Scientist: The target is an acylphosphatase from Phycisphaerae: MSVTRRVVIFAGRVQGVGFRYTACELAKPLRFSGTVRNLADGTVELVAEGYDQDIDQLVRDLRERFAGFILNVVQTTAPPEGLVGPVKVIY

The starting binder is an antibody Fv: VH: EVQLVESGGGLVQPGGSLRLSCAASGFTFSDYWMSWVRQAPGKGLEWVANINEAGTIIYYLDSLKGRFTISRDNAKNSLYLQMNSLRAEDTAVYYCARLDEAIGGTFDPWGQGTLVTVSS VL: DIQMTQSPSSLSASVGDRVTITCRASQGFSFLGAWYQQKPGKAPKLLLYAASTLQSGVPSRFSGSGSGTDFTLTISSLQPEDFATYYCQQNYFGEITFGQGTKVEIK

Modelled complex:
């Protein structure tokens, strides 16, 4: 297994609802680094660097907590950029 | 120091209009959702509206849709509430508040409020 | 529409008493519940967010908890400056609802 970088875009009723806070809290027991921010088009971007199973767990937990309000999730993989520290809100 | 200062309140007759303003300082205004919350004299808090960073996503209390319009001008660090077709039940102190998603989508800070009185 | 029921609506207590205020939502997340303090003629002040997290500068005698759609505010030892009205708040997917308030008076 190797560390991957994943960019995850959540669409739906996801801004102004505590989504970014919830993402950071759900990520605390998981072993990866990342950022979460609101995008101008109304989506939320999660960038995560870690093992795929940990990133998949966060995405599942978010889908569960916001069931019915997340309408679409788009994920892409990129080369790791050496993120460190916990998942945090950025702007 | 983070500050929010409301203005534009006053006495207006039923059916009239009023525009409230909120001047923000001490933070990057364009990074945050902003809100209006009101409080009728002797009553509790009632949320009015939220607006996102860019002004492109807006939520209203359902009963106020069509009468009230929230807007923002990020170049002037200002939030606005246009209130039309005012009624006696709109009499309240109107607070500007920052909606902060880093603290779970809660309000911090609040302005000191501006009083709107709708009376003949 | 989400209903927020706060109890009690008022209470009288002595300095040093333990005070508990409860908020029940008809639906929503107690995980993201918040508590505000408001003194007469002043704006509300955030005390707790995410049900149990204390805002910076708030004394440790304030605490909170949440389970299901219920969440509570506790003041472990009431002080003279805690005389105020307290409001709970929920953000349910962008719909903001406050409880009706609890007025805390000193006996």
């Amino acid at each position: 297994m190797s560390v991957t970088r994943r960019v995850v875009i959540f669409a739906g009723r996801v801004q102004g609802v505590g989504f970014r806070y919830t993402a950071c809290e759900l990520a605390k027991p998981l072993r990866f680094s990342g950022t979460v921010r609101n995008l101008a088009d109304g989506t939320v971007e999660l960038v995560a660097e870690g093992y795929d199973q940990d990133i998949d767990q966060l995405v599942r937990d978010l889908r569960e907590r916001f069931a019915g309000f997340i309408l679409n999730v788009v994920q892409t993989t990129a080369p790791p950029e050496g993120l460190v520290g916990p998942v945090k809100v950025i702007y | 120091e983070v500050q929010l200062v409301e203005s534009g309140g006053g006495l207006v007759q039923p059916g009239g209009s009023l525009r409230l303003s909120c001047a923000a300082s001490g933070f990057t205004f364009s990074d945050y959702w902003m809100s209006w919350v009101r409080q009728a004299p002797g009553k509790g808090l009632e949320w009015v509206a939220n607006i996102n960073e860019a002004g492109t996503i807006i939520y209203y209390l359902d009963s106020l849709k069509g009468r009230f319009t929230i807007s923002r001008d990020n170049a002037k660090n200002s939030l606005y509430l246009q209130m039309n077709s005012l009624r006696a039940e709109d009499t309240a102190v109107y607070y500007c508040a920052r909606l902060d998603e880093a603290i779970g989508g809660t309000f911090d800070p609040w302005g000191q409020g501006t009083l709107v009185t709708v009376s003949s | 529409d989400i209903q927020m029921t706060q109890s009690p609506s008022s209470l009288s207590a002595s300095v040093g008493d333990r005070v508990t205020i409860t908020c029940r939502a008809s639906q929503g997340f107690s995980f993201l519940g918040a508590w505000y303090q408001q003194k007469p003629g002043k704006a509300p002040k955030l005390l707790l967010y995410a049900a149990s997290t204390l805002q910076s500068g708030v004394p440790s005698r304030f605490s909170g908890s949440g389970s299901g759609t219920d969440f509570t505010l506790t003041i472990s030892s009431l002080q003279p400056e805690d005389f105020a009205t307290y409001y709970c708040q929920q953000n349910y997917f962008g719909e903001i609802t406050f409880g009706q308030g609890t007025k805390v008076e000193i006996k």

Where do they meet?

Colleague: Around the target's Q15 to G18 loop and nearby R20. Numbering is sequential along each chain, and binder residues carry VH or VL, so unprefixed residues are the target's. VH W33, VH E101 and VL N91 meet that loop. VL also covers Y21, F66 and F69, while VH reaches N38 and Y91. All structures and binding changes here are computed predictions, not measurements.

Scientist: What does VH E101D do?

Colleague: It is predicted to strengthen binding and becomes the running best. This CDR-H3 carboxylate keeps its salt bridge with R20 and its hydrogen bonds to the backbone of G16, V17 and G18, although VH Y32 loses contact with Y91. Aspartate is one methylene shorter, so it may hold the same network with less flexibility to give up.

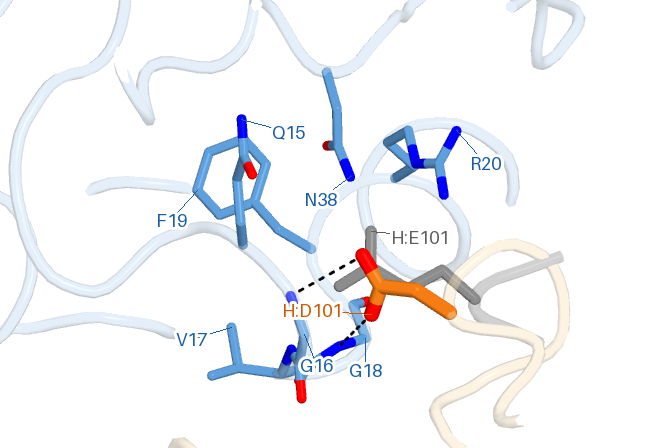
VH E101D beside the target's Q15 to R20 stretch and N38, with the old side chain gray, the new one orange and target residues blue. Dashes in these pictures mark polar contacts in a single prediction; the text counts only contacts that most of the models share.

Scientist: And VH I103G on that background?

Colleague: Predicted binding is essentially unchanged, so the substitution is not kept. Isoleucine at this CDR-H3 position only grazes Y21, as does glycine, suggesting that the side chain contributes little.

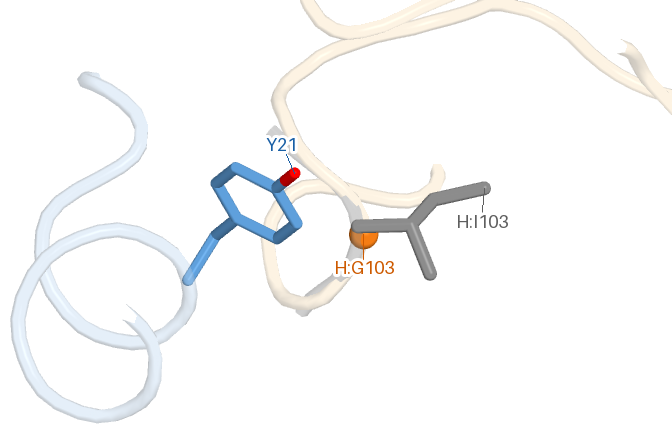
VH I103G near target Y21.

Scientist: What about VL L32W/T53W/N91V?

Colleague: That mutant is expected to hurt badly. In CDR-L3, VL V91 cannot make asparagine's side-chain hydrogen bond to the G16 backbone. In CDR-L1, VL W32 lies against V17 and G18, whereas leucine meets G18 and Y21. VL position 53 stays marginal to Y21. The lost bond or the added bulk could be responsible.

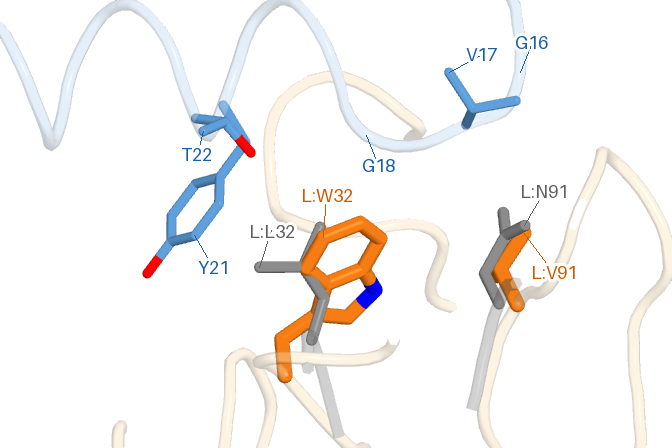
VL L32W/N91V with target G16, V17, G18 and Y21.

Scientist: How does VH W33T with VL S30R/A50V/N91V fare?

Colleague: Binding is predicted to weaken sharply. There is no reliable model of the complex, so only the old contacts are informative. VH W33 rests on Q15 and G16, VL A50 meets Y21, and VL N91 bonds to G16, while VL S30 has no steady partner. Disturbing both chains' hold on the loop is a plausible cause.

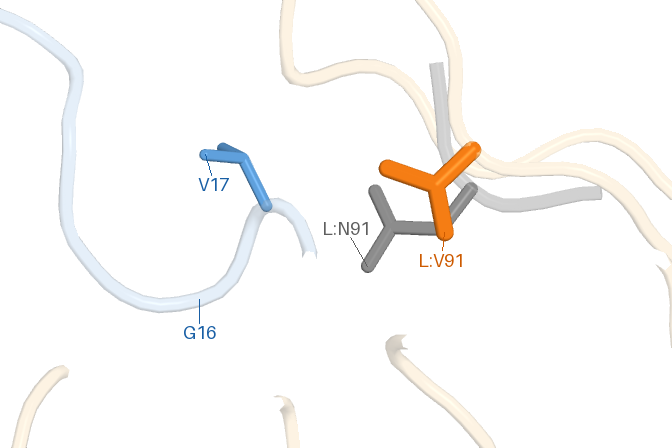
VL N91V beside target G16 and V17.

Scientist: What happens with VH D31I/Y59N/D101Y?

Colleague: It is expected to hurt greatly, and the binder's placement becomes uncertain. In the running best, VH D31 touches Y91 and VH Y59 lies against R13. Tyrosine at VH 101 puts a large neutral ring where a compact anion engages the loop and R20. That is a likely problem, though the other substitutions may contribute.

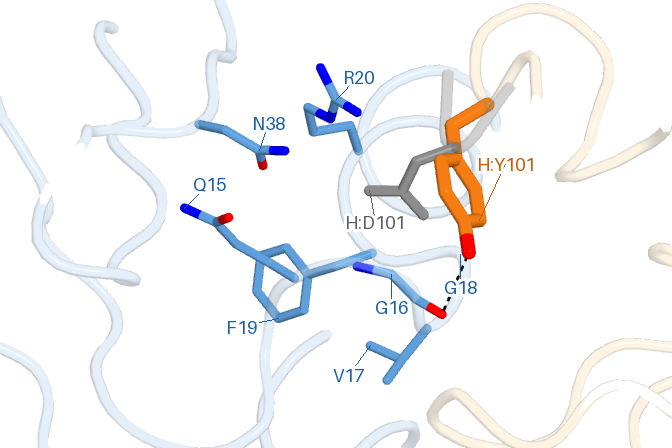
VH D101Y with the target's Q15 to R20 stretch and N38.

Scientist: And VL F93L alone?

Colleague: No appreciable change is predicted, and phenylalanine stays. Leucine at this CDR-L3 position loses contact with F66 but retains F69 and the hydrogen bond from its own backbone to R13. The aromatic ring appears dispensable.

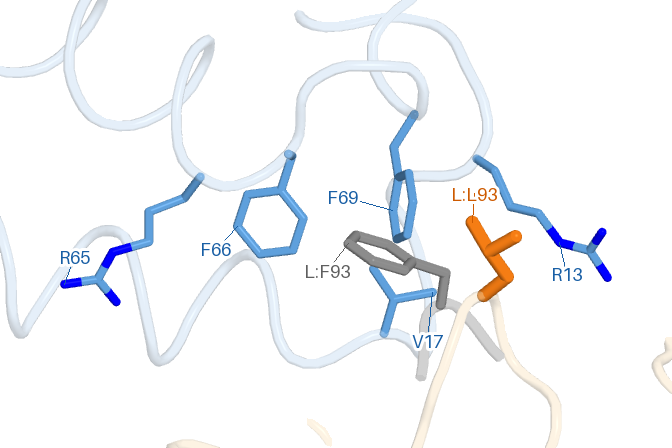
VL F93L among target R13, F66 and F69.

Scientist: What about its neighbor, VL G94R?

Colleague: This single substitution is predicted to weaken binding severely. Glycine sits just within reach of G16 and V17, whereas arginine only brushes R13. Those light contacts don't explain so large an effect. CDR-L3 may need glycine's small size or its backbone freedom.

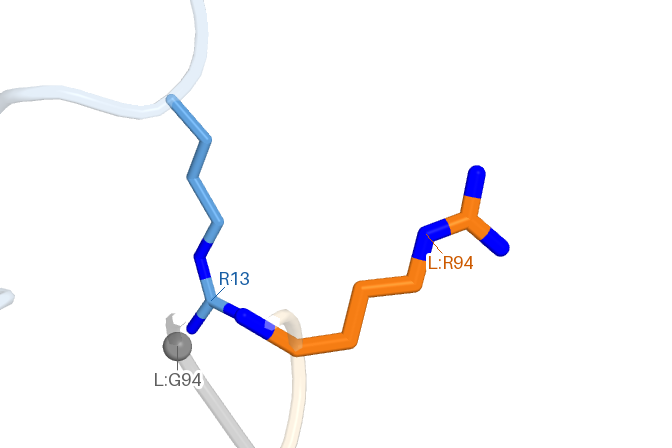
VL G94R near target R13, with the old binder laid onto the new pose.

Scientist: How about VH E53L/I103A with VL F29Q?

Colleague: The combination is expected to hurt. Leucine in CDR-H2 cannot keep the hydrogen bond from VH E53 to N38, VL Q29 gives up phenylalanine's packing against R65, and VH A103 loses a faint contact with Y21. VH I57 also leaves Q15. Gains elsewhere, including a hydrogen bond from VH W33 to Q15, apparently fail to compensate.

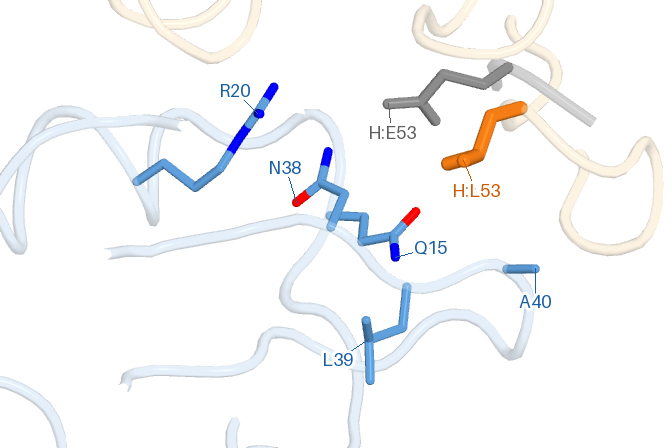
VH E53L beside target Q15, N38, L39 and A40.

Scientist: What does VH D101T/I103L do?

Colleague: It is predicted to weaken binding. Threonine still touches G16 and hydrogen-bonds to R20, but the salt bridge and the bonds to the loop backbone disappear. VH L103 remains peripheral, and VL F31 gains contact with Y21. A hydroxyl seems a poor substitute for a carboxylate that can accept several hydrogen bonds at once.

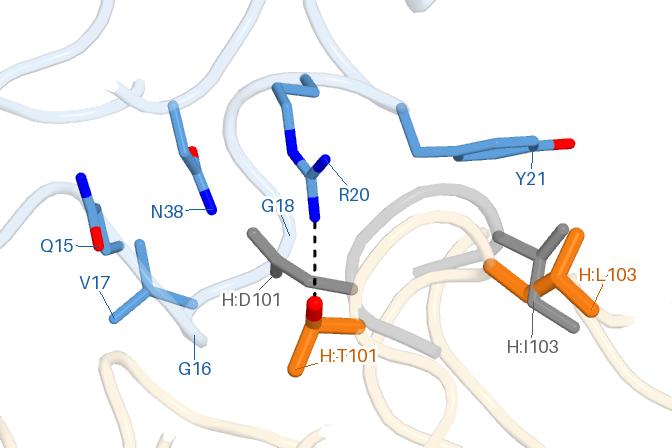
VH D101T/I103L with target G16, V17, G18, R20 and Y21.

Scientist: And VH D101N/G105N with VL Y49R/N91H?

Colleague: Here binding is predicted to weaken greatly, with no trustworthy arrangement of the complex. Asparagine resembles VH D101 in shape but lacks its charge. The mutant also alters VH G105 near G18, the framework residue VL Y49 against Y21, and VL N91 at G16, so charge alone cannot be blamed.

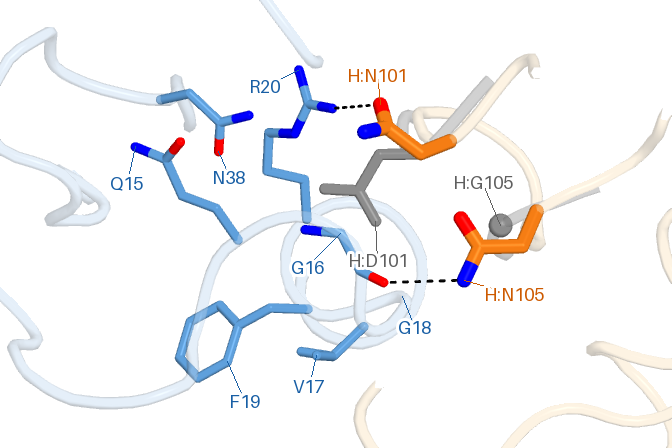
VH D101N/G105N by the target's Q15 to R20 stretch.

Scientist: What about VH D101F with VL F93A?

Colleague: The pair is expected to hurt severely. VH F101 touches G16 but makes none of aspartate's polar interactions, and VH A102 loses V89. VL A93 keeps its backbone bond to R13 and contact with F69 while losing F66, much like the tolerated leucine. That points toward VH 101 as the larger problem.

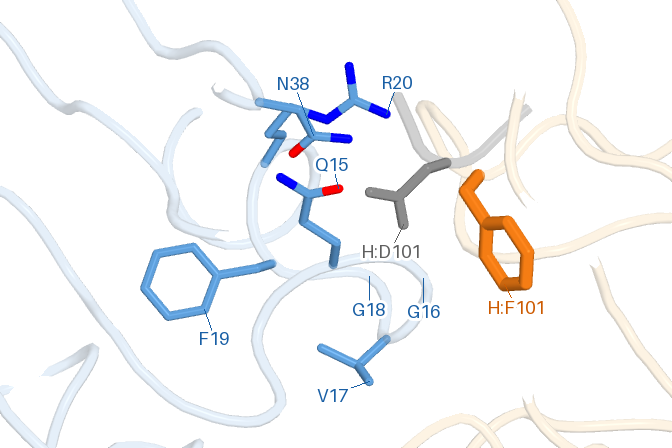
VH D101F with target G16, V17, G18 and R20.

Scientist: How does VH D31N with VL L32I compare?

Colleague: It is expected to make little difference and is not carried forward. The CDR-H1 contact with Y91 loosens, and VL I32 keeps Y21 but loses G18. Both substitutions roughly preserve size, which may be why they are tolerated.

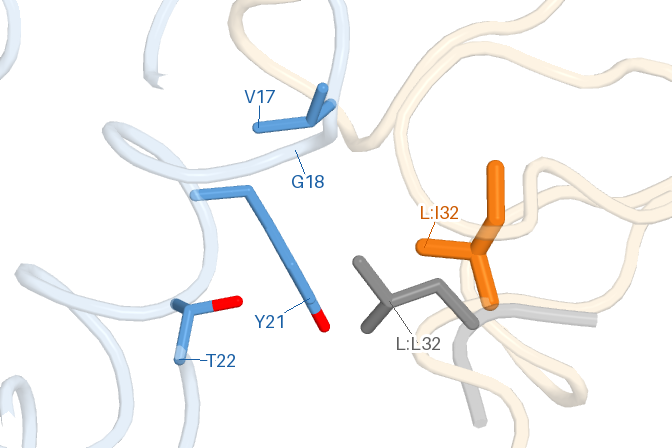
VL L32I near target G18 and Y21.

Scientist: What happens with VH L99G/A102L?

Colleague: This is expected to help, and it becomes the running best. In CDR-H3, VH L102 reaches R20 and Y21 as well as alanine's partner V89, while VH G99 gives up only a glancing contact with G16. VH I103 and VL F31 settle against Y21, and VH Y59 against V17. The broader packing may outweigh VH D101 losing its G16 packing and its bonds to V17 and G18, but neither substitution is isolated.

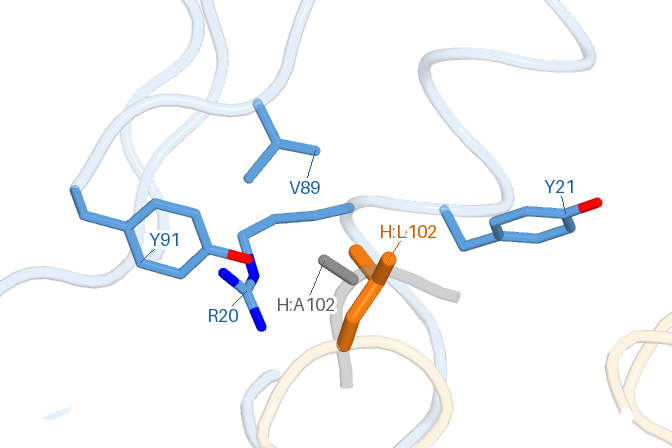
VH A102L among target R20, Y21, V89 and Y91.

Scientist: And VH Y59F/D101F with VL L32R?

Colleague: Binding is predicted to weaken drastically, and the new contacts cannot be assigned with confidence. VH Y59F removes the hydroxyl that probably bonds to the Q15 backbone, VH D101F removes the charge paired with R20, and VL L32R brings a cation where leucine lies against G18 and Y21. Any of these could contribute.

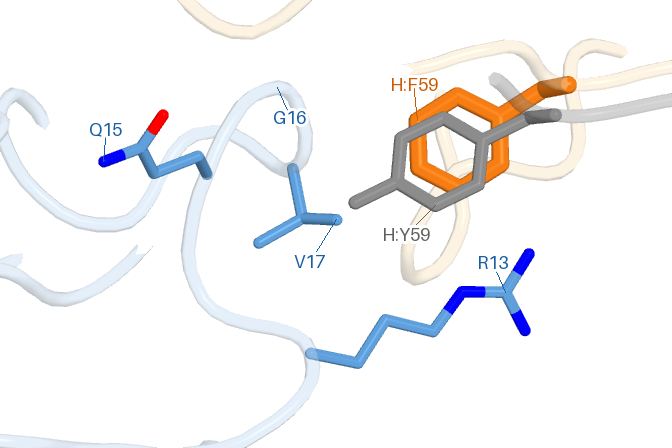
VH Y59F beside target R13, Q15 and V17.

Scientist: What about VH L102A/G105M with VL T53N/Q55D?

Colleague: This mutant is predicted to strengthen binding and takes over as the running best. Restoring VH A102 loosens the contacts with R20, Y21 and V89, but VH M105 reaches G16, where glycine has no steady contact. VH D101 regains hydrogen bonds to the G16 and V17 backbone. In CDR-L2, VL N53 only skims Y21 and VL D55 has no steady partner. A closer hold on the loop may explain the gain, though the credit belongs to the set.

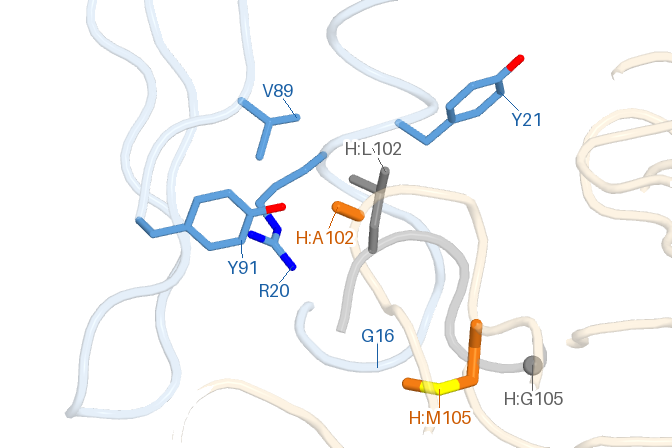
VH L102A/G105M with target G16, R20, Y21 and V89.

Scientist: How does VH I103G/T106Q with VL F93K fare?

Colleague: It is expected to help, so all three join the running best. VL K93 keeps the backbone bond to R13 and contact with F69, and trades F66 for packing against R13, plausibly through its methylenes. VH G103 remains marginal, and VH position 106 has no steady contact before or after. Elsewhere, VH E53 gains a salt bridge with R20 and VH N52 a hydrogen bond to Q15, while some contacts go, including VH D101's bond to G18. The benefit may come indirectly, from the interface resettling.

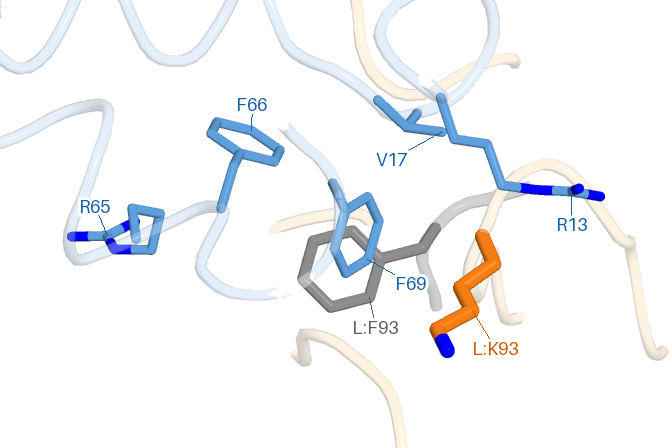
VL F93K among target R13, F66 and F69.

Scientist: And VH A102W?

Colleague: It is predicted to weaken binding sharply. Tryptophan touches R20, Y21 and C24 in addition to V89, but the VH E53 salt bridge, the VH N52 hydrogen bond and VH D31's contact with Y91 are lost. Leucine is accommodated here in an earlier background, so the larger, rigid indole may be shifting the binder at a cost its new contacts cannot repay.

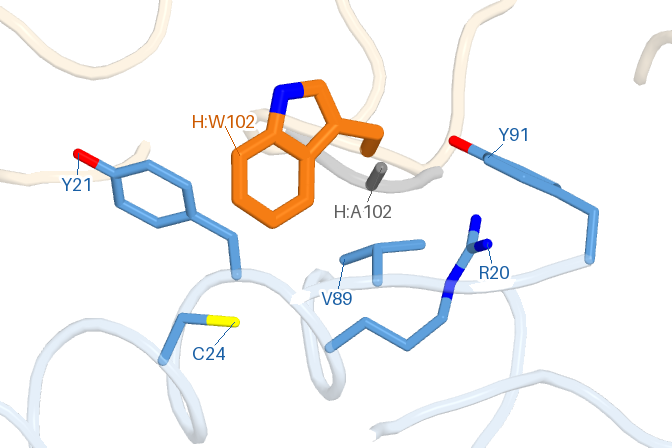
VH A102W with target R20, Y21, C24 and V89.

Scientist: Which design is best overall?

Colleague: The one carrying VH L99G/E101D/I103G/G105M/T106Q and VL T53N/Q55D/F93K. It is predicted to bind far better than the start, with a confidently modelled interface. Its sequence is: VH: EVQLVESGGGLVQPGGSLRLSCAASGFTFSDYWMSWVRQAPGKGLEWVANINEAGTIIYYLDSLKGRFTISRDNAKNSLYLQMNSLRAEDTAVYYCARGDDAGGMQFDPWGQGTLVTVSS VL: DIQMTQSPSSLSASVGDRVTITCRASQGFSFLGAWYQQKPGKAPKLLLYAASNLDSGVPSRFSGSGSGTDFTLTISSLQPEDFATYYCQQNYKGEITFGQGTKVEIK

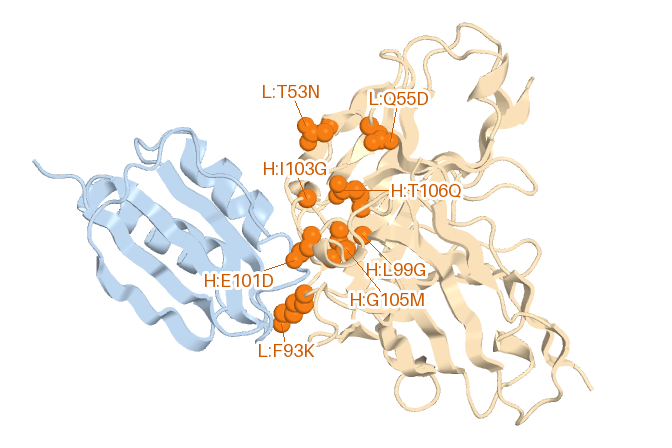
The whole final complex, with the target pale blue, the binder pale orange and side chains that differ from the start as orange spheres.

Scientist: So what does this target want from a binder?

Colleague: The predictions favor a short carboxylate at VH 101, engaging the loop backbone and R20. Around it they favor keeping hydrogen-bonding side chains at VL N91, VH N52, VH E53 and VH Y59, with VH W33 and VH M105 packed against G16. Hydrophobic VL residues cover Y21 and F69. Most of those supporting roles are inferred from contacts or combined substitutions.

There is latitude at VH 103, and at VL 93, whose backbone bond to R13 survives every replacement tried. The predictions disfavor arginine in place of VL G94 and tryptophan at VH 102. Every mutant that removes the VH 101 charge or replaces VL N91 is also expected to hurt, though each carries other substitutions. Extra packing appears useful only while enough of the polar network around the loop and R20 survives.